# Side-chain replacements in a nanobody against a putative adenylyltransferase

A surface that mixes hydrophobic side chains with acids and bases poses a double problem: a binder must cover the nonpolar parts without burying charges that have no partner. This site, on a putative adenylyltransferase from Effusibacillus consociatus, spread such a mixture across strands, helices and loops.

Target sequence: MSVQNNRQSFLGESLDDVLENCLIGIVGLGGGGSQIVQQLAHIGFKHYVLYDYDEIEDTNLNRLVGATKLDVELRLSKMIIAVRLIRGLVPDAVITKVNRRWQEEPDYLKPCDIIFGCLDGYQNRAELEAYTRRSLIPYIDIGMDVKKVDNEPPRMSGQVMQAFRGFPV

Starting nanobody: QVQLVESGGGLVQPGGRLRLSCAASGFTSSIHFAQWYRQSPGTERELVAAIFFAGSPTDYGDSVKGRFTISRDNAKTTVYLEMNSLKPEDTATYYCSARAGGKFYWGRGTQVTVSS

All structures and outcomes here were computed, and none was tested experimentally. Residues are numbered sequentially along each chain, not by an antibody scheme.

In the starting model, CDR1 lay against target L23, H47 and P111. CDR2 packed around target T96 and Y108 and formed salt bridges with target R87 and K97, while CDR3 reached target N21 and D113. Framework side chains covered target V94.

## F52M

The F52M mutant's predicted affinity for the target increased. In CDR2, F52 had touched target V49, T96, Y108 and P111. Methionine kept only the last two, and binder A54 lost a backbone hydrogen bond to target Y108. These losses did not explain the gain, though a flexible chain may have fitted more comfortably than a rigid ring. This mutant became the running best.

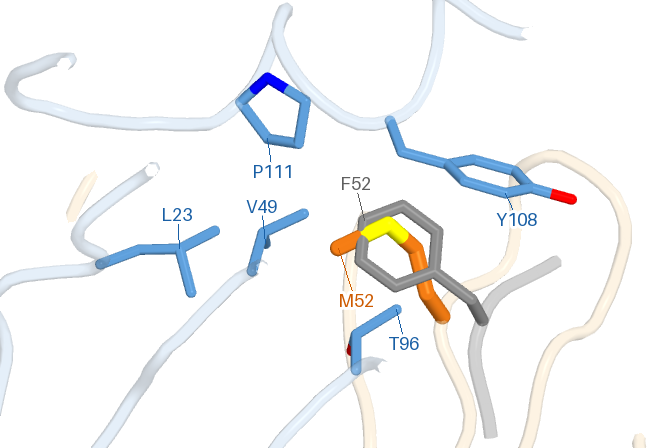
F52M, with the old side chain gray, the new one orange, and target L23, V49, T96, Y108 and P111 blue. Only one of the repeated predictions is pictured each time, with dashes for its possible hydrogen bonds; only those that persist from model to model count as bonds in the text.

## G55F+F104L

Modelled binding with G55F+F104L worsened sharply. CDR3's F104 had rested against target N21 and H47, whereas CDR2's G55 only grazed target Y108. The mutant could not be placed reliably, and the effects of removing one ring and adding another could not be separated.

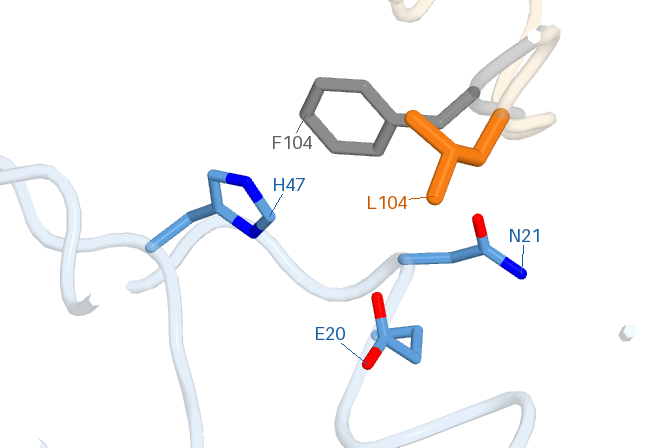
F104L laid onto the earlier pose, beside target E20, N21 and H47.

## R99K

In the computational screen, R99K was predicted to leave binding about the same. Lysine preserved this CDR3 position's salt bridge to target D113 and its hydrogen bond to the backbone of target N21. It traded a bond to the backbone of target P111 for packing against target L23, apparently an even exchange. The running best kept arginine.

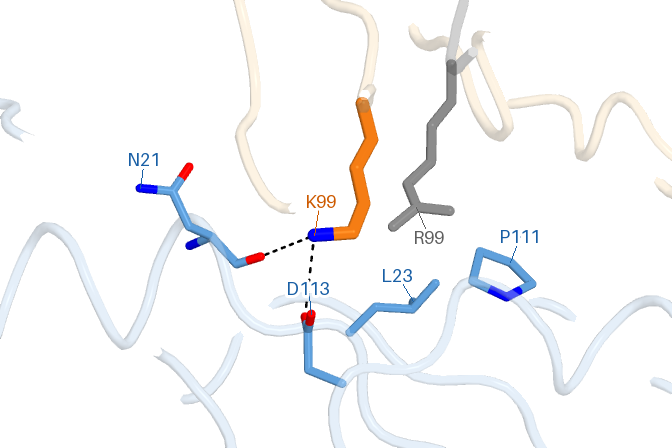
R99K among target N21, L23, P111 and D113.

## F33L+A54K

Introducing F33L+A54K greatly increased the binder's predicted affinity. In the running best, CDR1's F33 sat against target V94, and leucine did likewise. In CDR2, A54 had touched only target Y108; lysine kept that contact and added salt bridges to target E105 and D107.

Nearby, binder F53 gained packing against target D107 and Y108, and binder S56 gained a backbone hydrogen bond to the latter. Binder Y37 lost its hydrogen bond to target D92, and binder M52 left target P111. Matching an acidic patch with a positive charge was a plausible source of the gain, but neither replacement was tested alone. Both were carried forward.

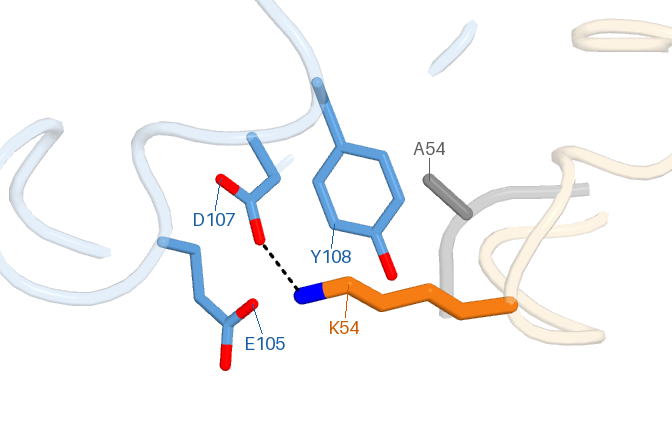
A54K with target E105, D107 and Y108.

## P57L

The P57L mutant's computed affinity decreased steeply. Leucine contacted target T96 and Y108 just as this CDR2 proline had. However, binder F53 lost its packing and binder K54 its salt bridge to target E105, and new hydrogen bonds elsewhere did not compensate. Proline restricts the backbone, so it may have held the loop in a shape that served its neighbors.

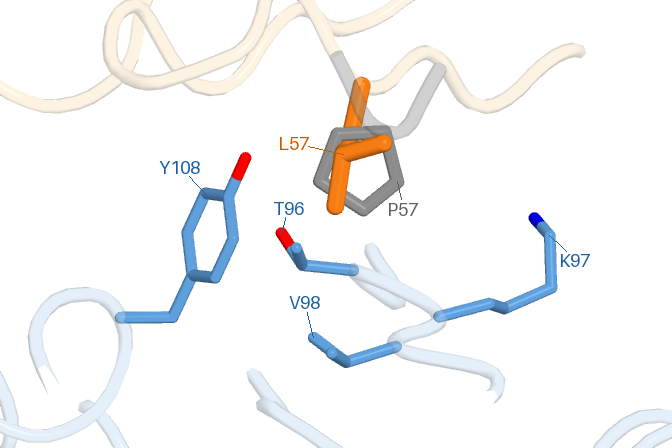
P57L beside target T96, K97, V98 and Y108.

## P57G+F104R

Predicted binding with P57G+F104R worsened greatly, and no dependable complex emerged. Glycine may have loosened CDR2 where proline had met target T96 and Y108, while arginine put a charge where the CDR3 ring had met target N21 and H47. Either could have been responsible.

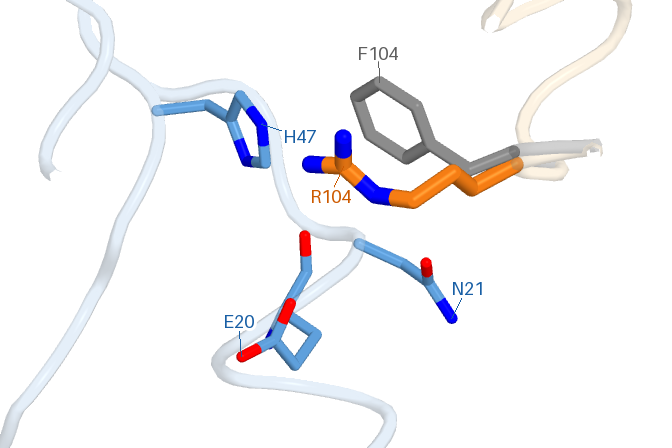
F104R superimposed on the earlier pose, near target E20, N21 and H47.

## A50T+F104M

A50T+F104M was predicted to weaken binding severely. CDR2's A50 had only brushed target V94, and threonine added a polar, branched group there. Methionine kept binder position 104 hydrophobic but offered target N21 and H47 no flat ring. The mutant's placement was too uncertain to reveal new contacts.

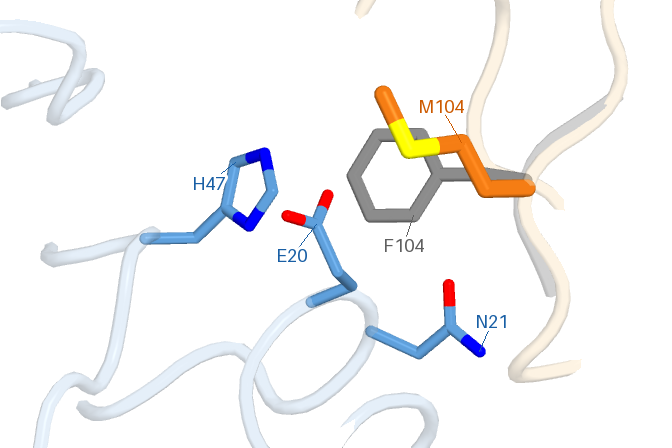
F104M overlaid on the earlier pose, with target E20, N21 and H47.

## L33V

Introducing L33V greatly decreased the expected affinity and left the binding orientation unresolved. Both phenylalanine and leucine had reached target V94 from this CDR1 position. Valine is shorter and branches next to the backbone, suggesting that reach or shape mattered as well as hydrophobicity.

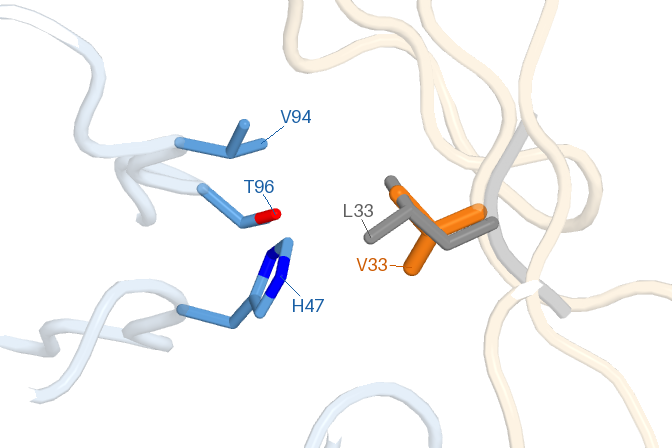
L33V near target H47, V94 and T96.

## A50R

The A50R mutant's predicted affinity fell far below that of the running best, with no trustworthy arrangement of the two proteins. Alanine's marginal contact with target V94 did not necessarily mean there was spare room. Arginine may have crowded the interface or brought its charge too near target R87.

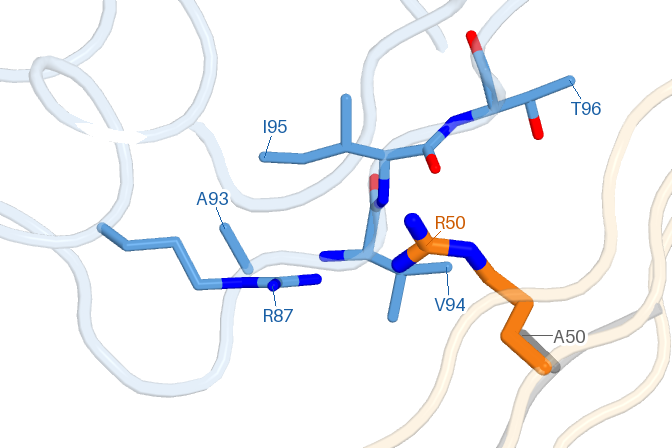
A50R laid onto the earlier pose, beside target R87, A93, V94, I95 and T96.

## G102A+F104L

Computed binding with G102A+F104L worsened substantially. In CDR3, G102 had made no consistent contact, and alanine merely skimmed target N21 and D113. Leucine at binder position 104 met target E20 instead of target N21 and H47. Losing the aromatic packing was a likely cost, although alanine could also have strained the loop.

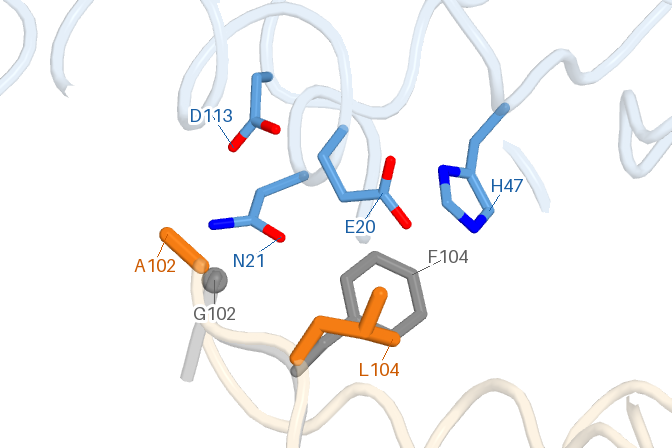
G102A+F104L with target E20, N21, H47 and D113.

## R99Y

In the screen, R99Y was predicted to weaken binding. Tyrosine retained contact with target L23 and P111, but lost the hydrogen bond to target N21 and replaced the salt bridge to target D113 with a hydrogen bond. Binder L33 also came away from target V94. Since lysine had been tolerated, this position appeared to prefer a positive charge.

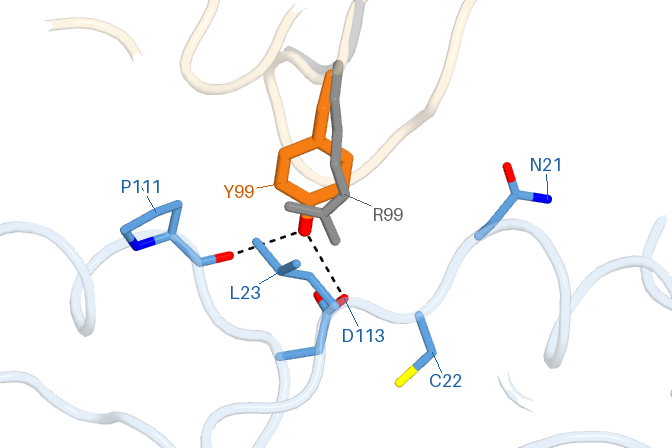
R99Y among target N21, C22, L23, P111 and D113.

## M52Q+D59Y

Introducing M52Q+D59Y into CDR2 sharply decreased the modelled affinity and changed how the nanobody sat. Binder D59 had paired with target R87 and K97 and hydrogen-bonded to the backbone of target I95; tyrosine lay against target D107 and Y108 instead. Binder M52 had covered target T96 and Y108, whereas glutamine touched target P111. Losing the charge pairs may have released the original orientation, though the more polar glutamine could have contributed.

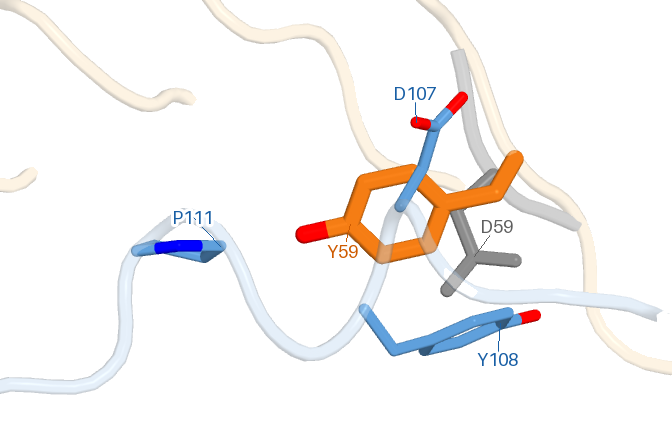
D59Y with the old binder laid onto the new pose, near target D107, Y108 and P111.

## D59Y+F104H

The D59Y+F104H mutant's predicted affinity decreased greatly, and its position on the target was uncertain. Tyrosine again removed the charge facing target R87 and K97, while histidine offered target N21 and H47 a smaller, more polar ring. Neither could be blamed individually.

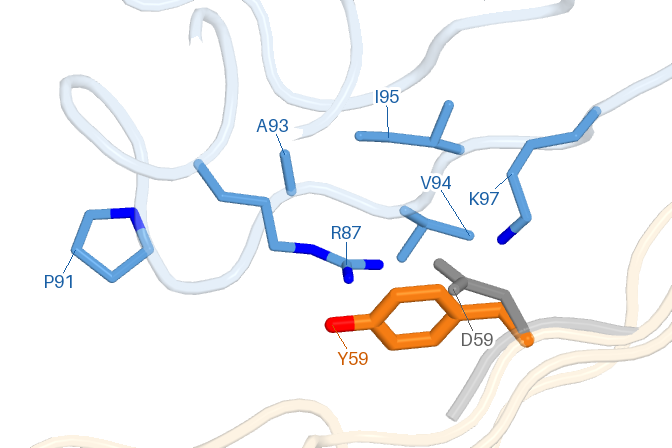
D59Y overlaid on the earlier pose, with target R87, I95, K97 and nearby residues.

## H32L+T58P

Modelled binding with H32L+T58P worsened drastically, leaving no reliable interface to inspect. CDR1's H32 had leaned on target P111, and CDR2's T58 had scarcely reached target K97. Leucine may have fitted less well than the ring, or proline may have distorted the backbone beside binder D59.

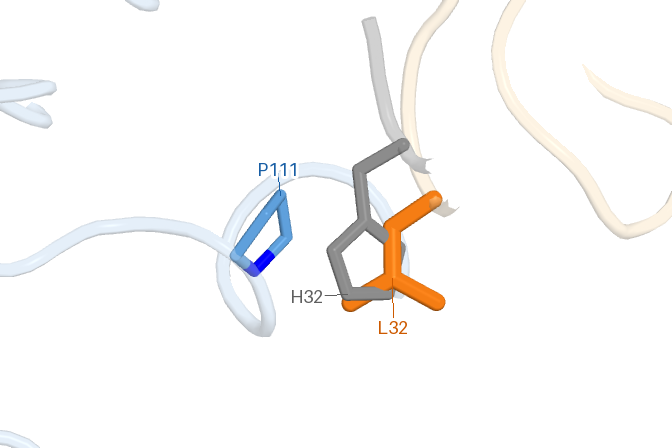
H32L next to target P111.

## R99K+G102R

R99K+G102R was predicted to strengthen binding. Lysine again kept the salt bridge to target D113 while giving up the hydrogen bond to target P111. Where glycine had lacked a stable partner, arginine packed against target F167 and P168, as its long chain and flat charged tip are suited to do. Binder Y37 and F104 also regained hydrogen bonds to target D92 and N21, respectively. The earlier neutral result for R99K pointed toward G102R, although that test used a different background. Both replacements were kept.

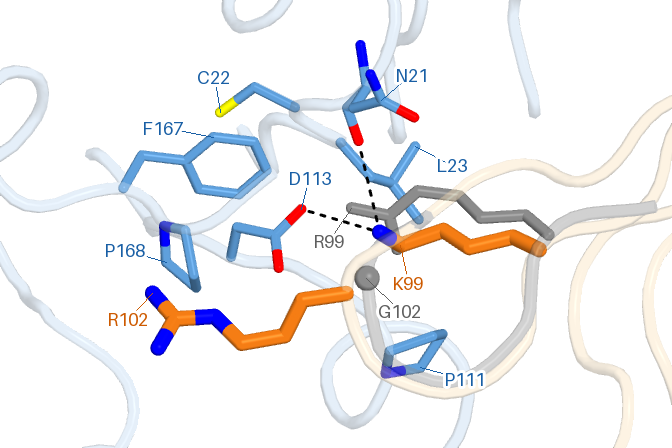
R99K+G102R with target N21, L23, P111, D113, F167 and P168.

## The resulting design

The best design overall carried F33L+F52M+A54K+R99K+G102R and was predicted to bind far better than the start, with a confidently modelled interface.

Final sequence: QVQLVESGGGLVQPGGRLRLSCAASGFTSSIHLAQWYRQSPGTERELVAAIMFKGSPTDYGDSVKGRFTISRDNAKTTVYLEMNSLKPEDTATYYCSAKAGRKFYWGRGTQVTVSS

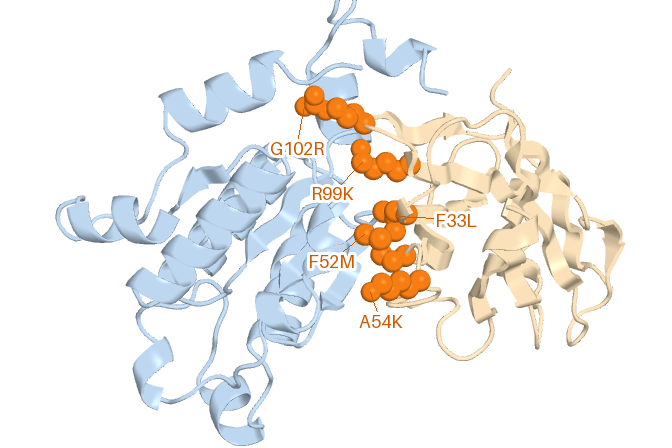
The final complex, with the target pale blue, the binder pale orange and the replaced side chains as orange spheres.

## What this target wants from a binder

The predictions favored matched charges: lysine at binder position 54 for target E105 and D107, aspartate at 59 for target R87 and K97, and lysine or arginine at 99 for target D113. For packing, they favored leucine at binder position 33 against target V94, methionine at 52 and proline at 57 against target T96 and Y108, and arginine at 102 against target F167 and P168.

They also favored keeping binder F104 against target N21 and H47, although it, like binder D59, was only ever replaced alongside another residue. The clearest things to avoid came from single replacements in the binder: shortening position 33 to valine, putting arginine in place of the small A50, exchanging P57 for leucine, and trading the positive charge at 99 for tyrosine.